Designing a minibinder against a PIN-family toxin

This site posed the problem of covering exposed hydrophobic side chains on the target's helices while accommodating the charged and polar groups around them. The target was a putative toxin-antitoxin system toxin component of the PIN family from Desulfovibrionales, possibly one domain of the full protein. Every structure and binding outcome described here was predicted by computation, and none was measured.

Target sequence: MTKAERFVIDSNVLISAALRASGPPAGLLEALHRSTAVLLFSHETQAELVSRLMKNKFDRYVSVPMRQRFLAQLDAVSEYVPIVNRPMGCRDPEDDIFLETAVNGNADCLITGDKDLLAMHPFQGIPILLPAQGLMLFFSG

Starting binder, 69 residues: MKKLKKGSRKFRKEKRKEIRKLREAAEYFKDPEDFVEFLEELLETPENLSDAMQEAIKELKEEYEELLQ

Here is the predicted structure of the unmutated complex.
């Protein structure tokens, strides 16, 4: 059982947590905020998150100020990792940035609900886990 | 990993340990339906779960689903 301190989290998981404030994504973020864990971003993964989360279609679920507050709260626990946009072998090449960020940042795990990414588990020794599995890493024994 | 005979003393001890971990996780959810969703997500990959963990999840899921009604 490995205690995870360095997380890369797929944009969809973070967006789900921001919009629903419920379910496994929200539980995982709550645990992350209560711990010393860090959230790893590259410029590329952060830009993708911001671009997607701030789309007008979400205005009816969570206000723009609330989504901006969510992003600020993530930034407070974030560490930034450079990448060069190297191909990593994902079926969807746009997901390569999450794997490259995890590798370059020495991530303890990558959290995603995407079955294509989950099928690559483990990637260069990095576990690729569902949000619920990630939450369980915070509990000993 | 390891396979414990269902119903054995070691199996029951392992199941109780897993239940304690899952109850800790429950504290990170606002209500019972969110915790049930979390338990269901763990069961999406049962090949990654010991038999004791699977039984612990099912037991807690039944408990918390009762709270939804």
């Amino acid at each position: 059982m490995t205690k995870a301190e360095r997380f890369v989290i797929d944009s969809n998981v973070l967006i789900s947590a921001a919009l629903r404030a419920s379910g496994p994504p929200a539980g995982l973020l709550e645990a992350l905020h209560r711990s010393t864990a860090v959230l790893l971003f590259s410029h590329e993964t952060q830009a993708e998150l911001v671009s997607r989360l701030m789309k007008n279609k979400f205005d009816r679920y969570v206000s723009v100020p609330m989504r901006q507050r969510f992003l600020a709260q993530l930034d407070a626990v974030s560490e930034y990792v450079p990448i060069v946009n190297r191909p990593m072998g994902c079926r969807d090449p746009e997901d390569d940035i999450f794997l490259e960020t995890a590798v370059n940042g020495n991530a303890d795990c990558l959290i995603t609900g995407d079955k294509d990414l989950l099928a690559m588990h483990p990637f260069q020794g990095i576990p690729i886990l569902l949000p619920a599995q990630g939450l369980m890493l915070f509990f000993s024994g | 990993m390891k396979k414990l005979k269902k119903g054995s003393r070691k199996f029951r001890k392992e199941k109780r340990k897993e239940i304690r971990k899952l109850r800790e996780a429950a504290e990170y959810f606002k209500d019972p339906e969110d915790f049930v969703e979390f338990l269901e997500e763990l069961l999406e990959t049962p090949e990654n779960l010991s038999d004791a963990m699977q039984e612990a999840i099912k037991e807690l899921k039944e408990e918390y689903e009762e709270l939804l009604q």

The binder faced the site with its first two helices and adjoining loops. Each step made substitutions in the baseline, meaning the best design so far, and was compared with it.

The first step, A25V+E41D+T45V, was predicted to bind much worse. In the baseline, the binder's Ala25 in helix 1 lay against target Phe139. Its Glu41 in helix 2 hydrogen-bonded to the backbone of target Ala132, and its loop residue Thr45 to target Gln133. The variant could not be placed reliably, and the loss could not be assigned to any one substitution.

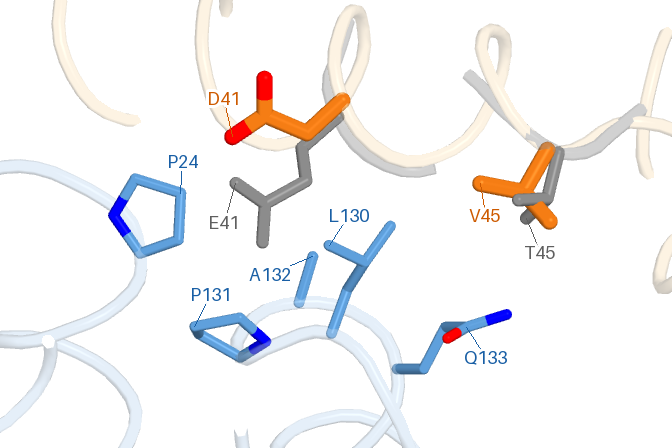
E41D and T45V overlaid on the earlier pose near target Leu130, Ala132 and Gln133, with old side chains gray, new ones orange and target residues blue. The close-ups each come from a single predicted structure, whose polar contacts are dashed; a bond that most other predictions lack is treated as absent in the text.

T45V alone left predicted binding about the same. Valine resembles threonine in shape but lacks the hydroxyl, so the hydrogen bond to target Gln133 disappeared, leaving only a glancing contact with that residue and Leu130. The bond apparently contributed little. The baseline was kept.

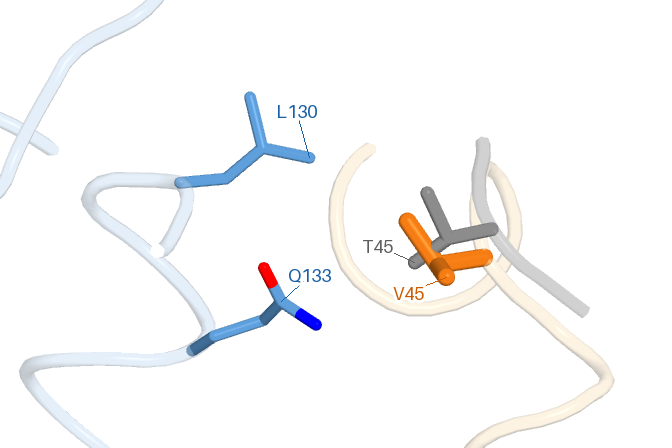
T45V beside target Leu130 and Gln133.

With A25V+T45V, the modelled interaction got weaker. No dependable pose emerged, but since T45V had been neutral, suspicion fell on the binder's Val25. A branched side chain may not fit where alanine sat against target Phe139.

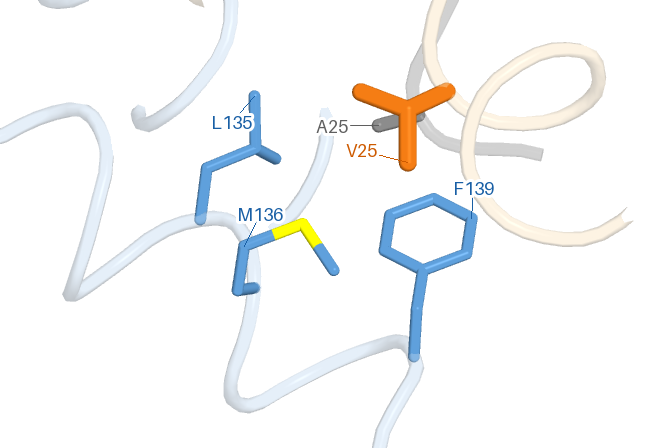
A25V near target Leu135, Met136 and Phe139.

E24L+F29V, both in helix 1, was predicted to boost binding. The binder's Leu24 kept glutamate's contact with target Phe139, offering the ring a nonpolar neighbor. Phe29 had spread across target Gly23, Pro24, Gly27 and Leu135, whereas Val29 reached only Gly23. Meanwhile, binder Tyr28 gained contact with target Leu135, and binder Asp34 formed a salt bridge to target Arg20 and a hydrogen bond to Ser22. Removing the ring may have let the binder settle closer to that loop, though neither substitution was tested alone. Both entered the baseline.

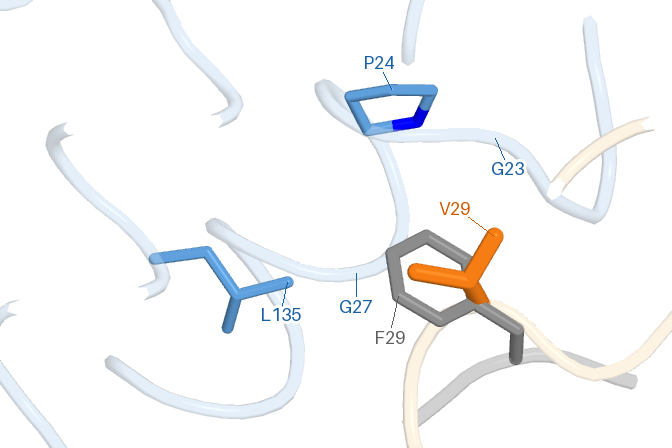
F29V beside target Gly23, Pro24, Gly27 and Leu135.

The next step, K21L, was predicted to diminish binding sharply. The binder's Lys21 in helix 1 had rested against target Phe139, and the variant had no trustworthy pose. Lysine can lay its flexible carbon chain along a ring while keeping its charge in water, which leucine cannot imitate, but this explanation remained tentative.

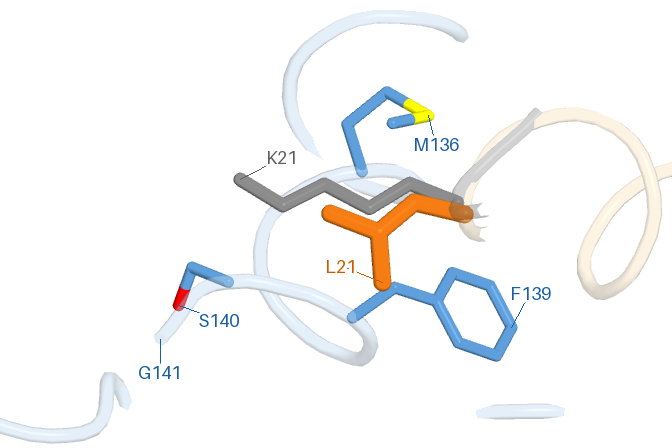
K21L overlaid on the earlier pose near target Met136, Phe139, Ser140 and Gly141.

L24I+V29Y was predicted to bind worse. The binder's Ile24 still met target Phe139, and Tyr29 recovered the broad contact that phenylalanine had made. However, binder Asp34 lost its bonds to target Arg20 and Ser22. This reversal suggested that a ring at binder position 29 cost more in neighboring polar contacts than it returned in packing, although the isoleucine could also have contributed.

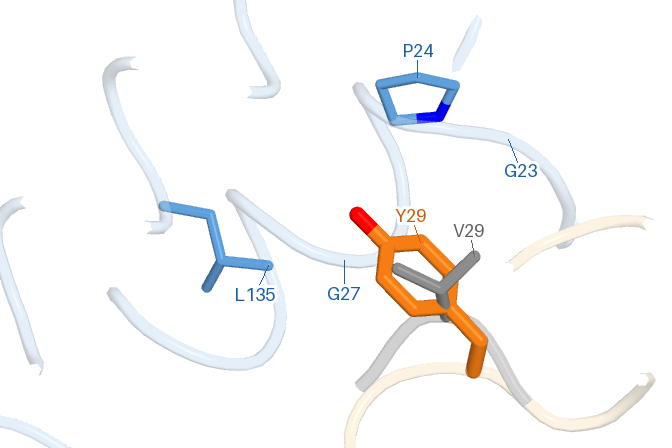
V29Y beside target Gly23, Pro24, Gly27 and Leu135.

After E41L, the modelled interaction got far weaker, and the binder's position became uncertain. Its Glu41 had lain against target Pro24, Leu130, Pro131 and Ala132 while hydrogen-bonding to the Ala132 backbone. That residue sits near the start of a helix, where exposed backbone NH groups favor a carboxylate partner. Leucine presumably left this need unmet.

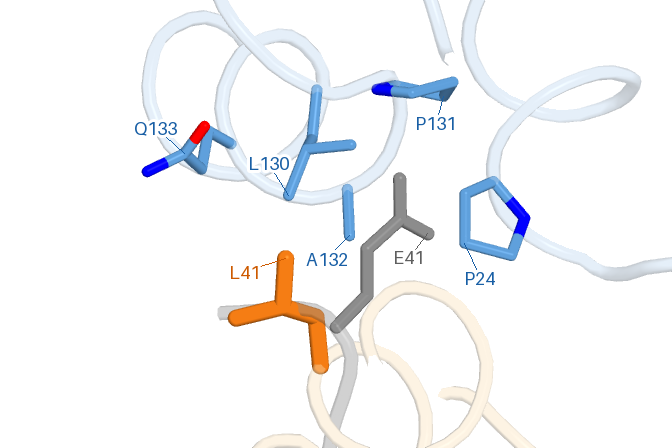
E41L near target Pro24, Leu130, Pro131, Ala132 and Gln133.

E41M was also predicted to bind much worse, again without a reliable pose. Methionine approximates glutamate's reach and flexibility but is a poor hydrogen-bond acceptor. The bond to the target's Ala132 backbone therefore seemed to matter more than filling the space.

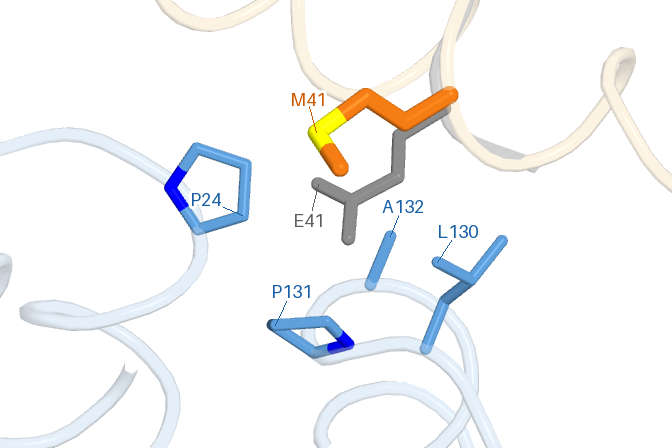
E41M overlaid on the earlier pose near target Pro24, Leu130, Pro131 and Ala132.

With E18D+D34N+T45V, the modelled interaction got stronger. Binder position 18, in helix 1, had no lasting target contact before or after. In helix 2, Asn34 replaced the salt bridge to target Arg20 with a hydrogen bond and kept the bond to Ser22, while Val45 again gave up the bond to target Gln133. Elsewhere, binder Ala25 reached target Leu135 and binder Lys30 reached target Ser22. The contacts did not reveal which substitution helped, and all three were carried forward.

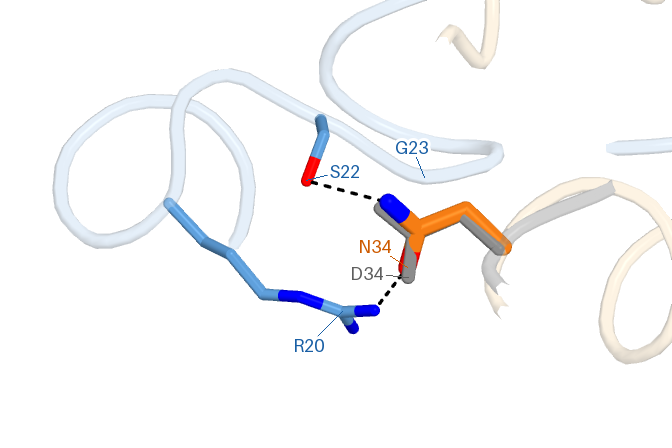
D34N beside target Arg20, Ser22 and Gly23.

A25V on this baseline was predicted to diminish binding greatly. The binder's Val25 touched target Leu135 and Phe139 just as alanine had, but binder Lys21 lost contact with target Phe139, and binder Phe38 with target Pro24. The added bulk probably wedged the surfaces apart, consistent with both earlier Val25 variants.

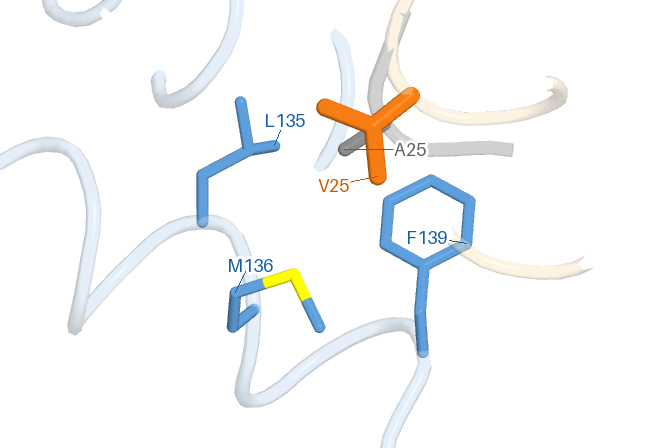
A25V against target Leu135, Met136 and Phe139.

N34R+E41I+N48K was predicted to bind far worse. No credible pose was found. The step replaced the binder's Asn34, which had bonded to target Arg20 and Ser22, with a positive residue likely to repel that arginine. It also removed the Glu41 carboxylate and changed Asn48, a binder loop residue that had only grazed target Gln133. Losing the glutamate might have been enough, so the other effects could not be separated.

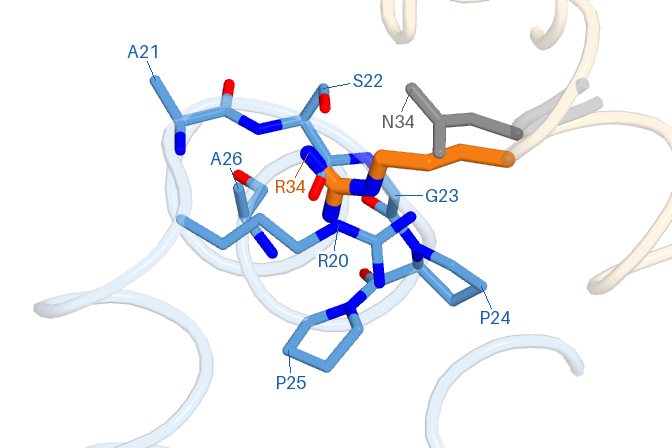
N34R overlaid on the earlier pose near target Arg20, Ala21, Ser22 and Gly23.

E37R+L42F, both in helix 2, made the modelled interaction much weaker. The binder's Glu37 had formed a salt bridge with target Arg20, and Arg37 put a like charge there instead. Binder Phe42 retained leucine's contacts with target Ala132, Gln133 and Met136. Repulsion was the more visible explanation, but a poor fit of the larger ring could not be excluded.

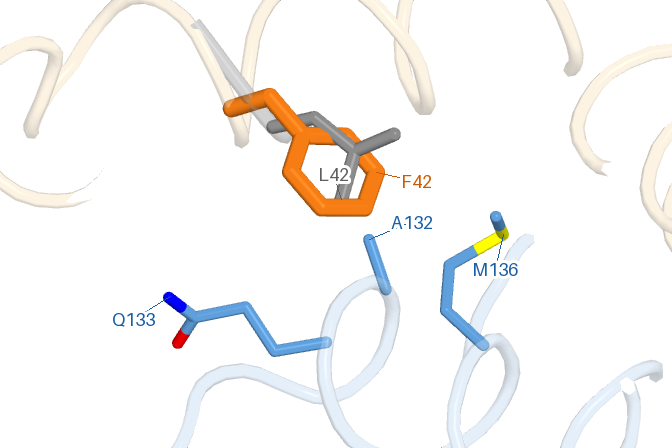
L42F against target Ala132, Gln133 and Met136.

N34D was predicted to bind better and became the baseline. The restored aspartate regained its salt bridge with target Arg20 and kept the hydrogen bond to Ser22. The binder's loop residue Asp31 also bonded to that serine, while its Glu37 lost the bridge to target Arg20. A negative charge evidently suited binder position 34, which suggested that the earlier three-substitution gain had come despite D34N.

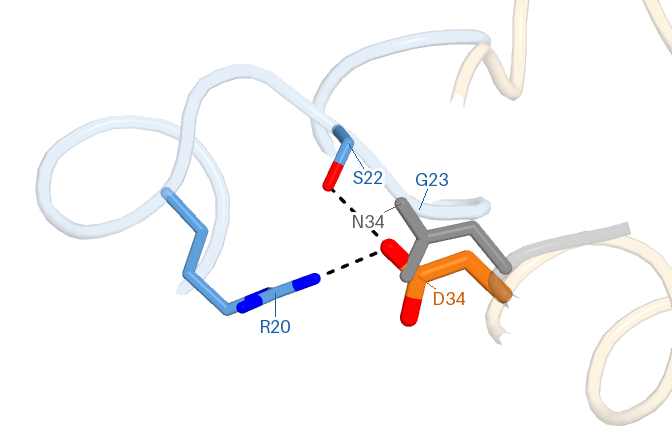
N34D beside target Arg20, Ser22 and Gly23.

L42N was predicted to diminish binding substantially. The binder's leucine had packed against target Ala132, Gln133 and Met136, which asparagine scarcely reached. Binder Val29 and Phe38 also lost contact with target Pro24, and binder Ala25 with target Leu135. A short polar side chain here seemed to loosen the whole hydrophobic center.

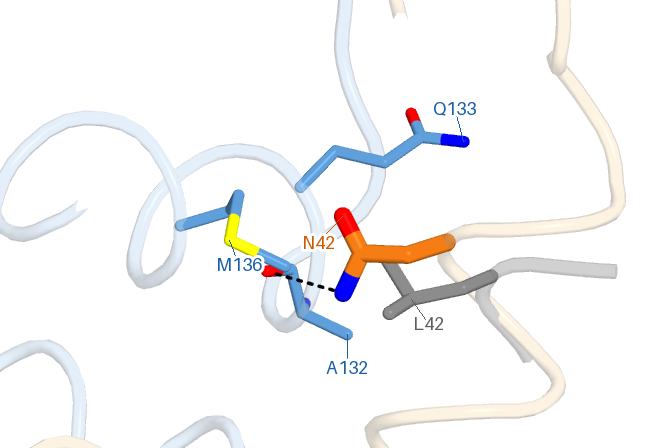
L42N near target Ala132, Gln133 and Met136.

Y28F made no appreciable difference to predicted binding, and the baseline kept tyrosine. Either ring, projecting from binder helix 1, lay against target Gly27, Glu30, Ala31, Arg34, Leu135 and Phe139. The ring appeared to do the work, with the hydroxyl dispensable.

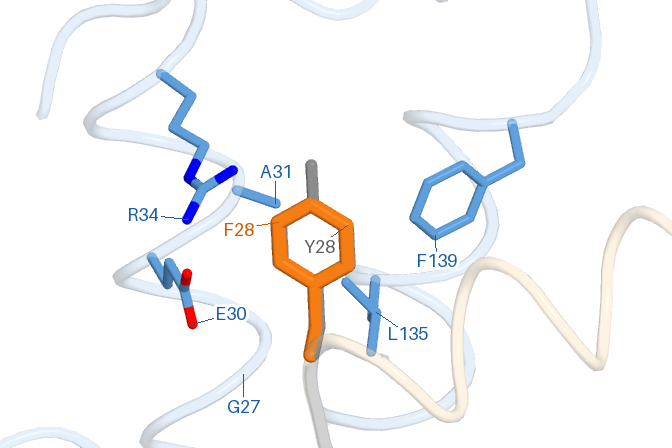
Y28F among target Gly27, Glu30, Ala31, Arg34, Leu135 and Phe139.

With K21W+F38L, the modelled interaction got considerably weaker, and the pose was unresolved. Tryptophan put a bulky, rigid ring where the binder's Lys21 had met target Phe139. Leucine shrank the binder's Phe38, which had reached from helix 2 to target Pro24, Ala132, Leu135 and Met136. Either change could have caused the loss.

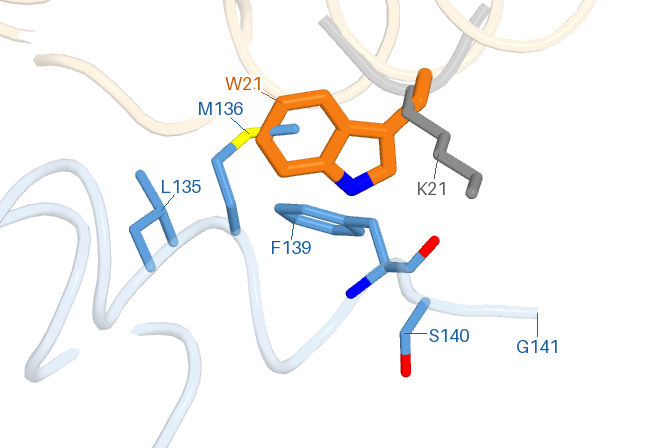
K21W overlaid on the earlier pose near target Leu135, Met136, Phe139 and Ser140.

L24R+N48H left the modelled interaction essentially unchanged and was not adopted. The binder's Arg24 still lay on target Phe139, plausibly through its carbon chain. Binder His48 turned a faint contact with target Gln133 into a hydrogen bond, and binder Tyr28 gained one to target Arg34. These bonds either added little or were offset by the loss of leucine.

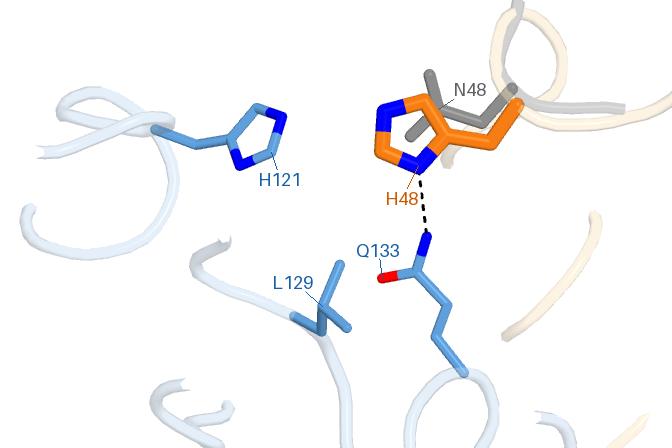
N48H near target His121, Leu129 and Gln133.

V29A+K30R+D34T was predicted to bind much worse. The binder's Val29 had packed against target Gly23 and Pro24 and made a backbone-to-backbone hydrogen bond with Gly23, whereas Ala29 merely brushed Ser22. In the binder's loop, Arg30 preserved lysine's salt bridge to target Glu30. Binder Thr34 lost the bonds to target Arg20 and Ser22, and binder Asp31 also left that serine. Although binder Glu37 regained target Arg20, the hold on this loop had largely gone, probably through the changes at binder positions 29 and 34.

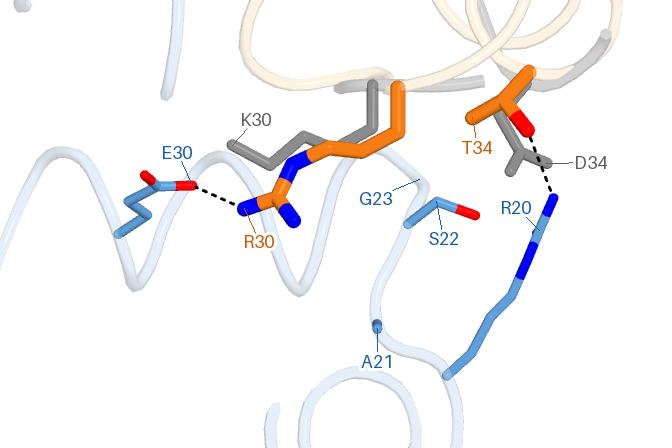
D34T and K30R near target Arg20, Ser22, Gly23 and Glu30.

The best design overall was the baseline reached with N34D, which differed from the start by E18D+E24L+F29V+T45V. It was predicted to bind far better than the starting binder, with a confidently modelled interface.

Final sequence: MKKLKKGSRKFRKEKRKDIRKLRLAAEYVKDPEDFVEFLEELLEVPENLSDAMQEAIKELKEEYEELLQ

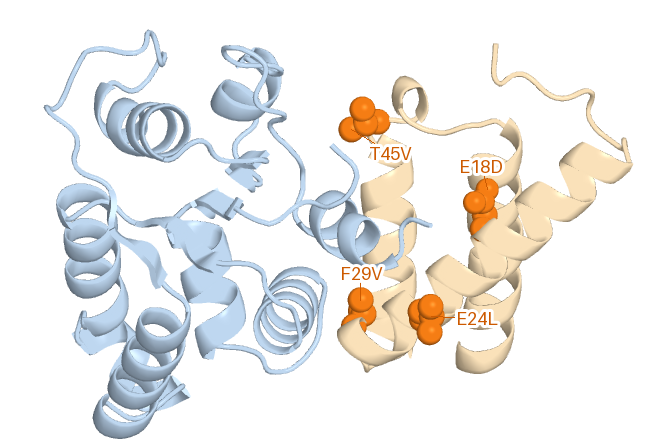
The final complex, with the target pale blue, the binder pale orange and side chains that differ from the start shown as orange spheres.

The predictions favored a closely fitted hydrophobic center over target Leu135, Met136 and Phe139. On the binder, this meant small Ala25, an aromatic ring at 28 and Leu42, along with Phe38, which was never changed alone. Lys21 was preferred to leucine, while positions 24, 45 and 48 appeared more tolerant.

Around that center, the predictions favored binder Glu41 against the target's Ala132 backbone and binder Asp34 against target Arg20 and Ser22. Valine at binder position 29 seemed to let these loop contacts form, though it was only compared in combinations. The clearest changes to avoid in the binder were added bulk at 25, leucine at 21, a nonpolar residue at 41 and a short polar one at 42. With less certainty, the predictions also argued against a ring or alanine at 29 and against positive charge facing target Arg20.